Interviewer: The target is the cell envelope integrity inner membrane protein TolA: MNRKVYLLAATLLIGCQGNDQQSQKQKQEFRVVNSWANDFINAVMGDFSDINEYAGRSCTIRVHQPKGSHKITGMRVVEGDTRLCIAATKAIQAASDKGVLPLTPGPVGEEFPLDINP

The starting binder is this nanobody: QVQLQESGGGLVQAGGSLRLSCAASGRVLFLESIAWFRQTPGKEREFVAAIRLADDSTLYADSVKGRLTISRGNAKNTVSLQMNVLKPDDTAVYYCAARPLLFPGRYRYWGQGTQVTVSS

Here is the predicted structure of the unmutated complex.
Amino acid sequence: MNRKVYLLAATLLIGCQGNDQQSQKQKQEFRVVNSWANDFINAVMGDFSDINEYAGRSCTIRVHQPKGSHKITGMRVVEGDTRLCIAATKAIQAASDKGVLPLTPGPVGEEFPLDINP
Amino acid sequence: QVQLQESGGGLVQAGGSLRLSCAASGRVLFLESIAWFRQTPGKEREFVAAIRLADDSTLYADSVKGRLTISRGNAKNTVSLQMNVLKPDDTAVYYCAARPLLFPGRYRYWGQGTQVTVSS
């Protein structure tokens, strides 16, 4: 892809320079959550090899995972395709049972959404 | 879990400029990217531009490259689409859309759209 990332530096010459530290903090939070999400997905995908069979379907699950724990303590399906939601719940529970879920970083909190849209 | 609201649409003369804004609320940290799409009556929605929230990298449709610029907005959790040298062919409803971070695939969240009309 186009990697001339930032000629943004040129556009920022005009901008709200007084907010640089707060903007950098939010960018760091997005990076931390993104890195965690990749680890979470990798942990769950070990038991979700059939996810592509659900292409075009969606499922939203709310997960509770206490700080400092590699295990969840609750899941709640909010909405979505019944078969996908059952498969997703099973895969997440299996990863939790194995203790392979990453610890949640501070910005994520103890309850977070999973939007599954293969 | 995420709500999107567009603003900044309107009527503009060919050759003119507009800046669209998309405000995101809710669990914004769980978004991978925010994008703009557009749609004219009788046609499918067309991808315009996207920005990844983790690193601000951008992607543009060939039809708008060099004229439209997607960026983070000045307000928190906003994304802007700067539209320059507008042509009548740019007339459309413009939609803000967001793709979830966890198990990303499709743009799941959509705004209601804002009309852009470019007169000759």
């Amino acid at each position: 892809m186009n990697r001339k990332v930032y000629l943004l530096a040129a556009t920022l010459l005009i901008g709200c320079q007084g907010n640089d530290q707060q903007s950098q903090k939010q960018k760091q939070e997005f990076r931390v959550v993104n890195s965690w999400a990749n680890d979470f997905i990798n942990a769950v995908m070990g038991d979700f090899s059939d996810i592509n069979e659900y292409a075009g379907r969606s499922c939203t699950i709310r997960v509770h995972q206490p700080k400092g724990s590699h295990k969840i303590t609750g899941m709640r399906v909010v909405e979505g395709d019944t078969r996908l939601c059952i498969a997703a719940t099973k895969a997440i529970q299996a990863a939790s049972d194995k203790g392979v879920l990453p610890l949640t970083p501070g910005p994520v909190g103890e309850e977070f959404p999973l939007d599954i849209n293969p | 879990q995420v709500q999107l609201q567009e603003s900044g649409g309107g009527l503009v003369q060919a050759g003119g400029s507009l800046r669209l804004s998309c405000a995101a609320s809710g669990r914004v940290l769980f978004l991978e990217s925010i994008a703009w799409f557009r749609q004219t009556p009788g046609k499918e929605r067309e991808f315009v531009a996207a920005i990844r929230l983790a690193d601000d990298s951008t992607l543009y449709a060939d039809s708008v490259k060099g004229r439209l610029t997607i960026s983070r907005g000045n307000a928190k959790n906003t994304v802007s689409l700067q539209m320059n040298v507008l042509k009548p062919d740019d007339t459309a409803v413009y939609y803000c859309a967001a793709r979830p971070l966890l198990f990303p695939g499709r743009y799941r969240y959509w705004g209601q759209g804002t009309q852009v009309t470019v007169s000759s």

Numbering sequentially along each chain, how does it sit?

Designer: Every structure and outcome here is a model's prediction, plausible but unconfirmed by experiment. Leu101, Leu102 and Phe103 of CDR3 lie along a largely hydrophobic helical face of the target, from Val33 to Val44. Other CDR3 residues meet the target's strand around Asp115, while CDR1 and CDR2 gather around target Phe30.

Interviewer: Binder Asp56 in CDR2 forms a salt bridge with target Lys27. What does D56E do?

Designer: Predicted binding is essentially unchanged, so Asp56 stays. Glutamate keeps the salt bridge and rests against Lys27, suggesting that either acid can reach it.

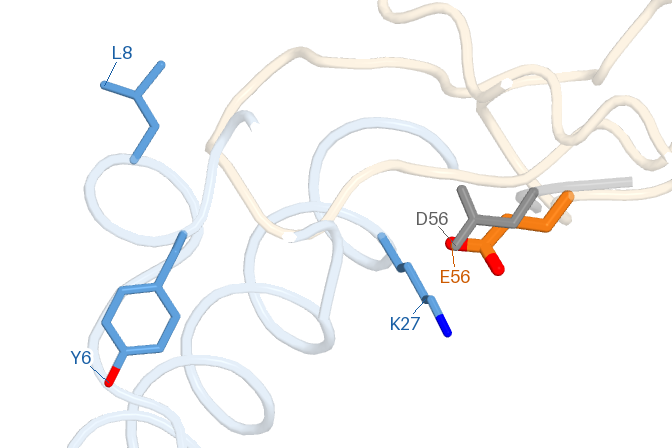
D56E near target Tyr6, Leu8 and Lys27, with the old side chain gray, the new one orange and target residues blue. Throughout, dashed lines are the polar contacts of just the one model drawn; the text follows the consensus of the predictions, so the two can differ.

Interviewer: Pro104 in CDR3 only grazes target Ile41. What about P104S?

Designer: Predicted affinity rises, and this mutant becomes the current lead. Serine hydrogen-bonds to target Asn117, the backbones of binder Phe103 and Gly105 pair with that residue's backbone, and Phe103 gains contact with target Phe40. Removing proline probably frees the loop to settle against the end of the strand.

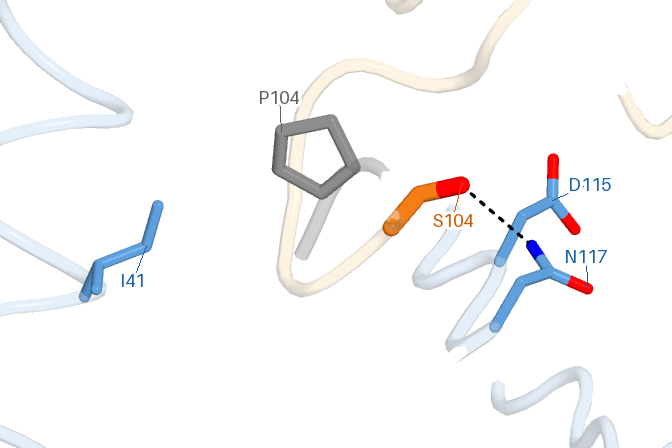
P104S with target Ile41, Asp115 and Asn117.

Interviewer: Ala54 in CDR2 touches target Asn34. How does A54V fare?

Designer: It is predicted to bind better and joins P104S in the current lead. Valine reaches target Phe30 and Arg31 as well as Asn34, although binder Phe30 loses contact with target Val33. The branched side chain seems to fill spare room against the helix.

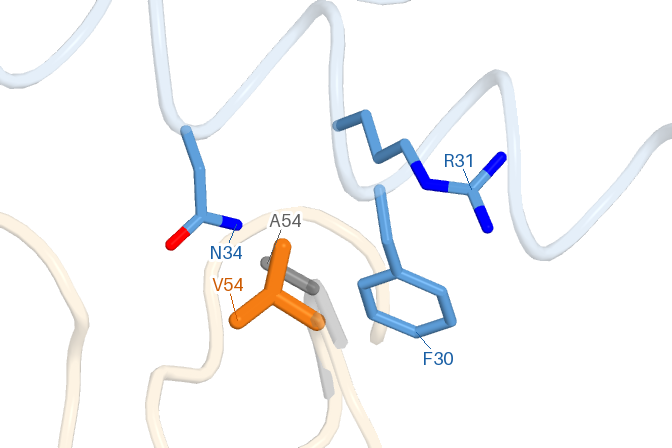
A54V with target Phe30, Arg31 and Asn34.

Interviewer: And R99K, at a CDR3 position with no lasting target contact?

Designer: Predicted affinity holds about level, and Arg99 stays. Lysine also finds no steady partner, which may explain the indifference.

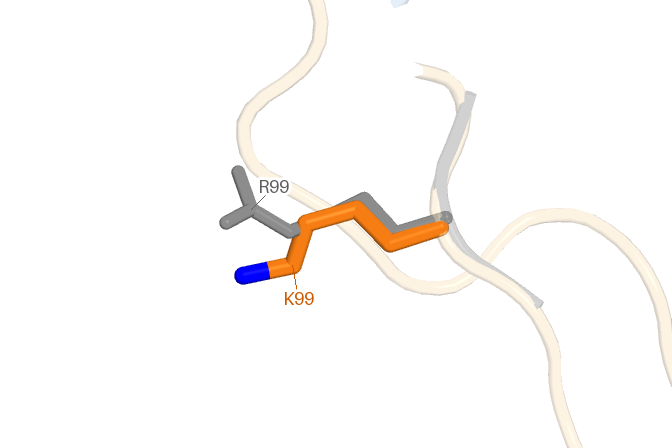
R99K, with no target residue near enough to show.

Interviewer: Binder Ser104 lies against target Asn117 and hydrogen-bonds to it and to the backbone of Asp115. What happens with S104D?

Designer: Predicted affinity falls sharply, so serine remains. The model cannot place this mutant with confidence, leaving any explanation tentative. A negative charge may be poorly tolerated beside Asp115 and the strand's backbone oxygens.

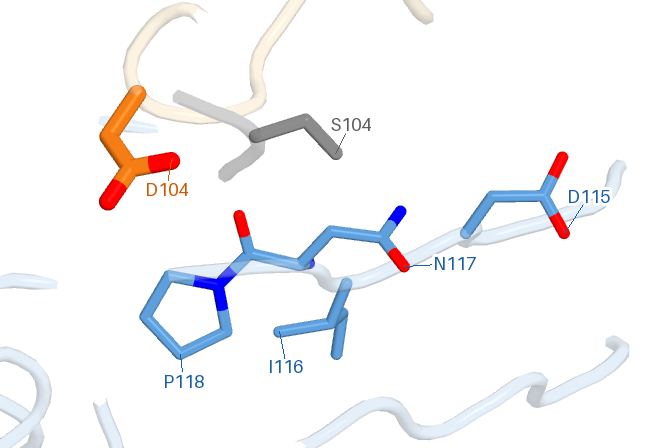
S104D overlaid on the earlier design's pose, with target Asp115, Ile116, Asn117 and Pro118.

Interviewer: Pro100 in CDR3 rests on target Asp115. What does P100N give?

Designer: It is computed to be unfavorable and is dropped. Asparagine hydrogen-bonds to target Asn117 and the Asp115 backbone, but binder Ser104 loses contacts with Asn117, and binder Phe30 leaves target Pro113. Proline's rigidity may hold the loop in a useful shape here.

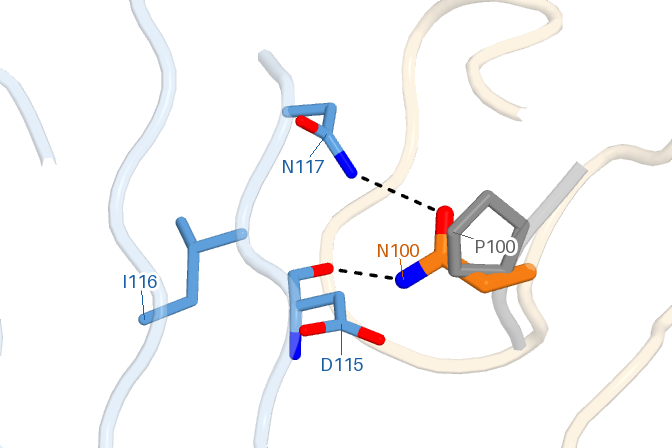
P100N with target Asp115, Ile116 and Asn117.

Interviewer: Arg108 in CDR3 makes a salt bridge with target Glu79 and touches Asn117. What about R108K?

Designer: Predicted binding is about the same, so the current lead keeps arginine. Lysine pairs with target Asp115 instead, hydrogen-bonds to Thr60 and still touches Asn117. One salt bridge apparently substitutes for the other.

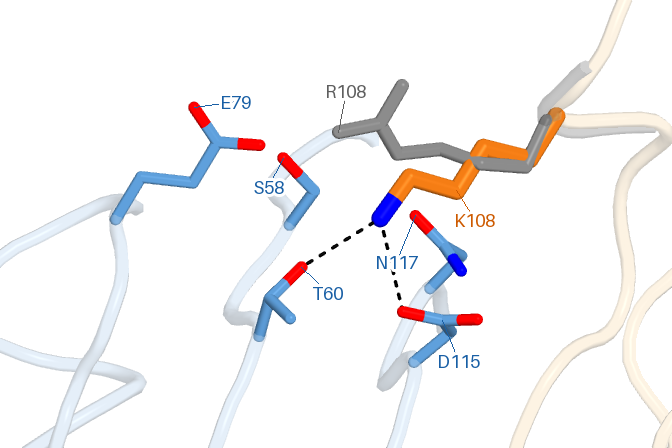
R108K with target Thr60, Glu79, Asp115 and Asn117.

Interviewer: Binder Leu101 sits against target Val33, Asn34 and Ala37. How does L101V do?

Designer: Predicted binding is reduced, and leucine stays. Valine keeps Asn34 and Ala37 but loses Val33, probably because it is too short to span this patch of helix.

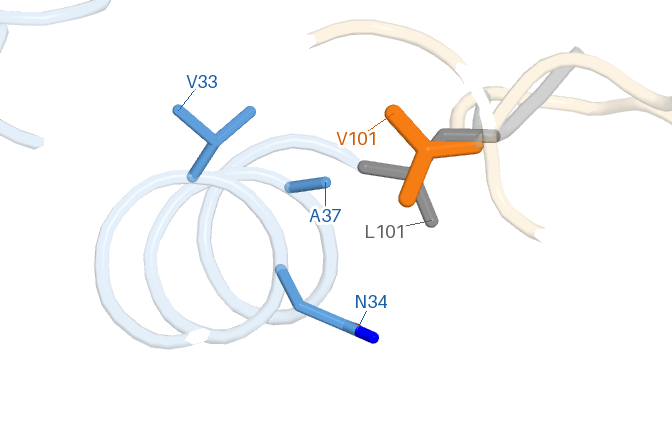
L101V with target Val33, Asn34 and Ala37.

Interviewer: Back at binder Arg108, the partner of target Glu79, what does R108H do?

Designer: This mutant is predicted to bind worse and is set aside. Histidine hydrogen-bonds to target Asn117 but forms no salt bridge, and binder Ser104 loses contacts with Asn117. A shorter, mostly neutral side chain seems a poor match for the nearby acids.

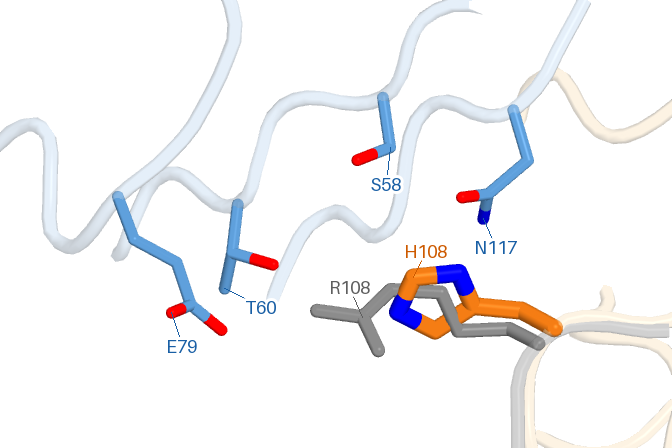
R108H with target Ser58, Thr60, Glu79 and Asn117.

Interviewer: Binder Phe103 nestles among target Phe40, Ile41, Val44, Met45, Phe48, Ile51 and Ile116. And F103M?

Designer: Predicted affinity falls steeply, so phenylalanine is kept. Methionine preserves the backbone bond to target Asn117 but loses Phe40, Met45 and Ile51. A slim, flexible chain probably cannot fill this hydrophobic pocket as the ring does.

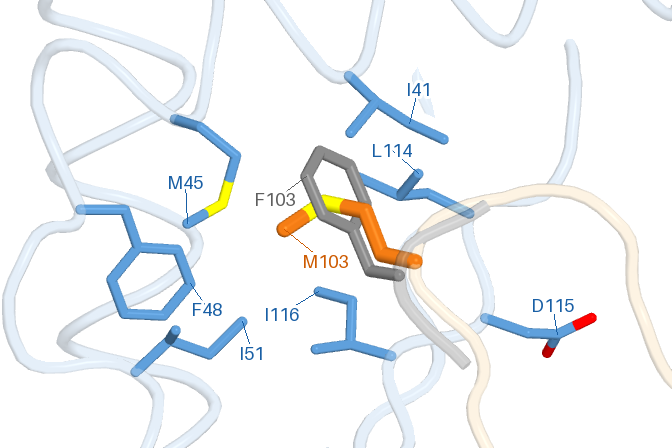
F103M with target Ile41, Met45, Phe48, Ile51 and Ile116.

Interviewer: Consider F30L+E32N+G105R+R108K. In CDR1, Phe30 touches target Trp36, Val108, Phe112 and Pro113, while Glu32 has no stable partner. In CDR3, Gly105 bonds to the backbone of target Asn117, and Arg108 pairs with Glu79. What results?

Designer: Predicted binding is improved, and all four mutations enter the current lead. Arg105 keeps the backbone bond and adds contact with target Pro118, while Lys108 engages target Asp115 and Thr60. Leu30 retains only Pro113, and Asn32 makes no steady contact. The Pro118 contact may help, but packing is also lost, so the contacts do not fully explain the gain. R108K alone is about neutral, and no single mutation can take the credit.

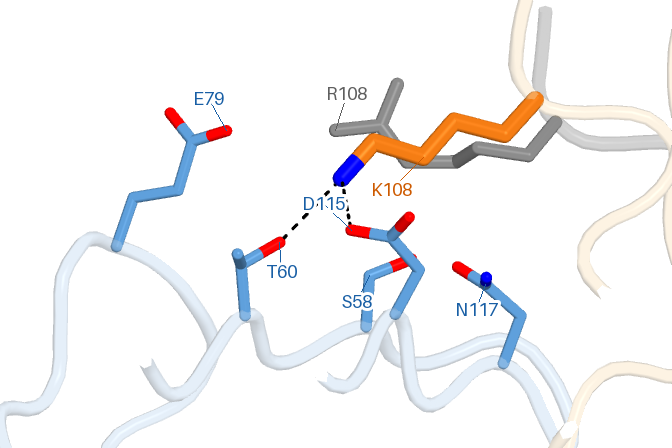
R108K, one of the four mutations, with target Thr60, Glu79, Asp115 and Asn117.

Interviewer: Binder Leu101 still covers target Val33, Asn34 and Ala37. What about L101Y?

Designer: Predicted affinity falls, and leucine remains. Tyrosine hydrogen-bonds to target Asn34 and Asn38 and reaches Ile41, yet gives up Val33, as valine does. Leucine's fit there may matter more than added contacts.

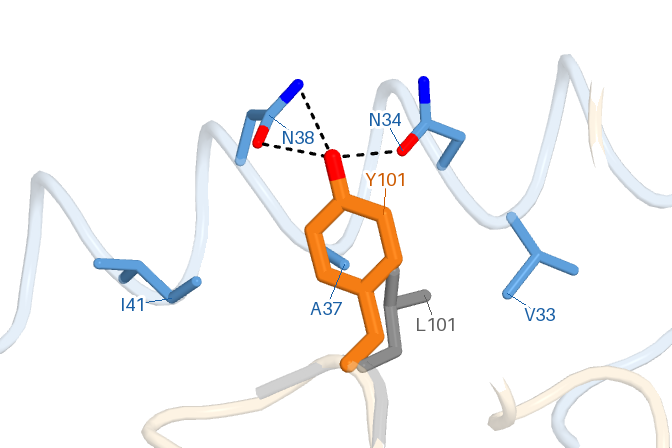
L101Y with target Val33, Asn34, Ala37, Asn38 and Ile41.

Interviewer: Binder Lys108 now engages target Asp115 and Thr60. What does the reversal, K108R, do?

Designer: It is computed to be roughly neutral, so lysine stays. Arginine returns to target Glu79 and Asn117, supporting the idea that either long, positive side chain serves.

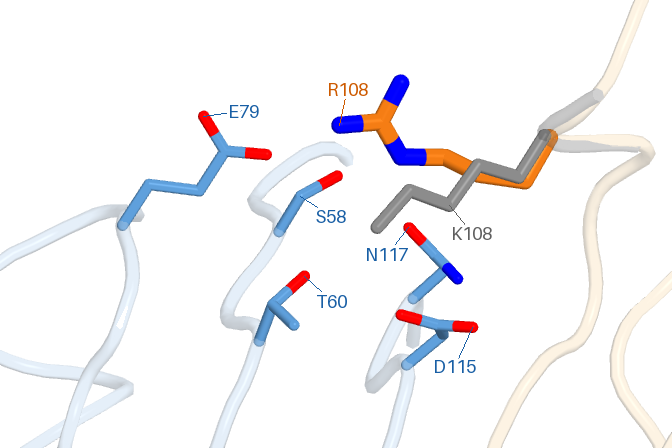
K108R with target Thr60, Glu79, Asp115 and Asn117.

Interviewer: How about V28L+L30R+S104D+Y109F? Binder Val28 brushes target Phe30 and binder Leu30 touches target Pro113, while Ser104 and Tyr109 hydrogen-bond to target Asn117 and Asp115, respectively.

Designer: The mutant is predicted to bind far worse, and none of it is kept. No reliable bound arrangement emerges. S104D is a likely contributor, since it has that effect alone, but the other mutations cannot be judged separately.

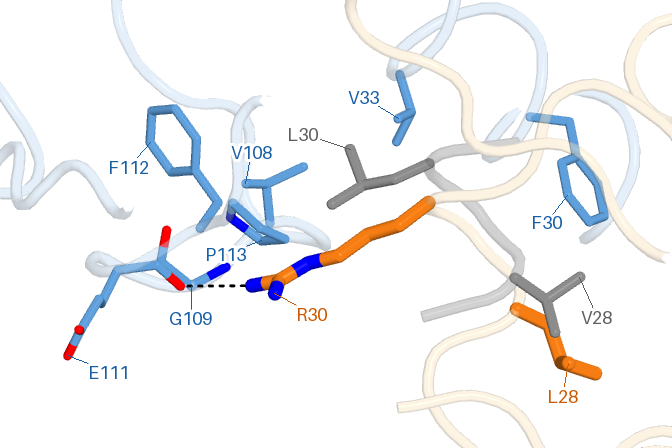
L30R and V28L with target Phe30, Val33, Val108, Phe112 and Pro113.

Interviewer: Binder Pro100 still lies against target Asp115. What happens with P100R?

Designer: Predicted binding is greatly reduced, so proline stays. Arginine touches target Asp115 and Pro113, but binder Gln1 and Leu30 lose Pro113, and Phe103 loses target Phe40. As with asparagine, replacing this proline appears to disturb contacts elsewhere.

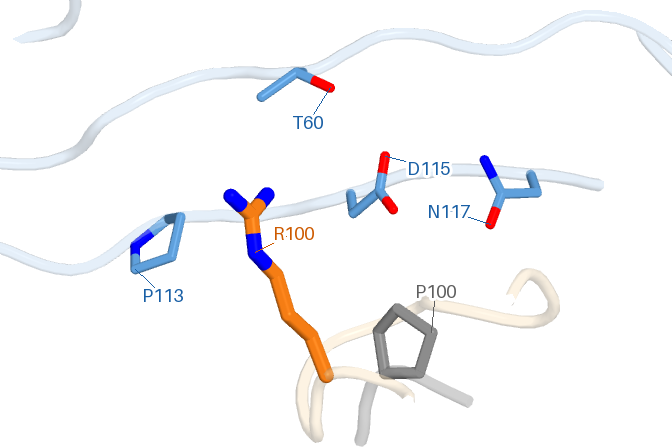
P100R with target Thr60, Pro113, Asp115 and Asn117.

Interviewer: And R27K+V28A+P100N+R106S? Binder Arg27 bonds to the backbone of target Val108 and Glu111, Val28 skims target Phe30, and Pro100 meets target Asp115. Binder Arg106 contacts target Gly56, Arg57, Ser58, Asn117 and Pro118.

Designer: That combination is computed to be strongly unfavorable, and the current lead stands. Lys27 and Ala28 keep their predecessors' contacts and Asn100 hydrogen-bonds to Asp115, but Ser106 barely reaches Asn117. Losing the Arg106 network plausibly adds to the cost of P100N, though its share is not isolated.

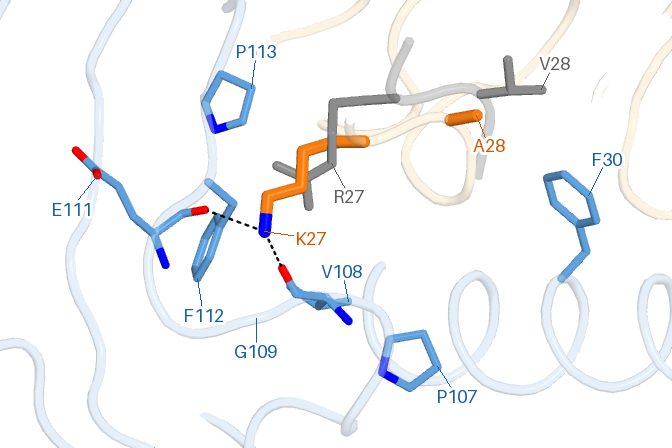
R27K and V28A with target Phe30, Val108, Glu111 and Pro113.

Interviewer: Binder Ser104 touches and hydrogen-bonds to target Asn117. What does S104A do?

Designer: Predicted binding is practically unchanged, and serine stays. Alanine only brushes target Asp115 and Asn117, while the backbones of binder Arg105 and Arg106 gain bonds to Asn117. The hydroxyl seems dispensable, suggesting that P104S helps mainly by replacing proline with a small, neutral residue.

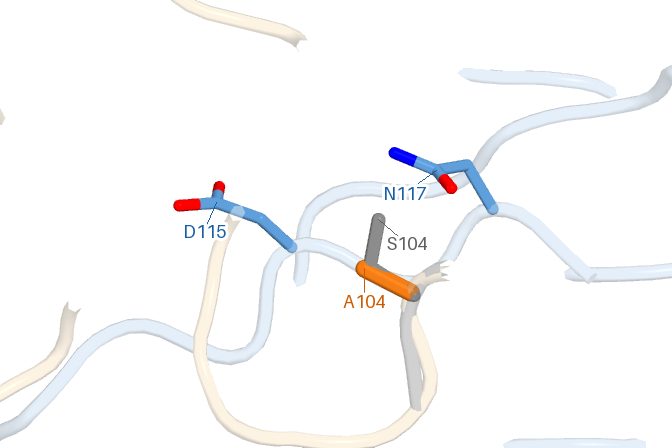
S104A with target Asp115 and Asn117.

Interviewer: Which design comes out best overall?

Designer: The one carrying F30L+E32N+A54V+P104S+G105R+R108K. It is predicted to bind far better than the start, with a confidently modelled interface.

Its sequence is: QVQLQESGGGLVQAGGSLRLSCAASGRVLLLNSIAWFRQTPGKEREFVAAIRLVDDSTLYADSVKGRLTISRGNAKNTVSLQMNVLKPDDTAVYYCAARPLLFSRRYKYWGQGTQVTVSS

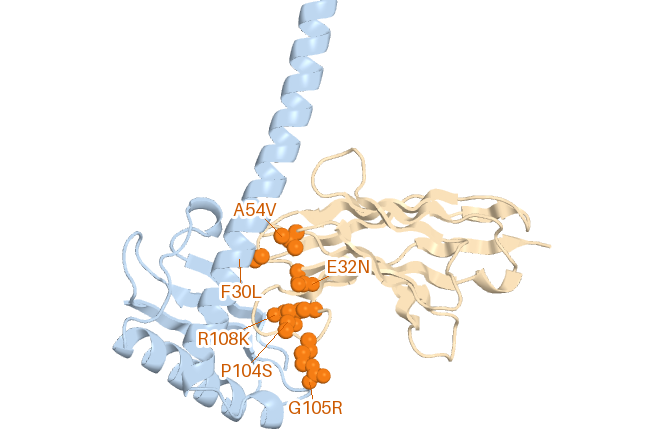
The whole final complex, with the target pale blue, the binder pale orange and side chains that differ from the start as orange spheres.

Interviewer: What does this target want from a binder?

Designer: The predictions favor a hydrophobic CDR3 core against the target's helical face: phenylalanine at binder position 103 and leucine at 101, alongside Leu102, which is never varied. In CDR2, valine suits position 54 better than alanine.

Along the target's strand, they favor proline at binder position 100, a small neutral residue such as serine or alanine at 104, and backbone pairing with target Asn117. Lysine or arginine at binder position 108 can reach target Asp115 or Glu79, respectively. Binder Arg105 and Arg106 look useful, though the evidence comes only from combined mutations.

They disfavor aspartate at 104, methionine at 103, valine or tyrosine at 101, histidine at 108, and asparagine or arginine at 100. Several of these make new hydrogen bonds yet lower predicted affinity, so loop shape, hydrophobic fit and charge appear to matter more than an added bond.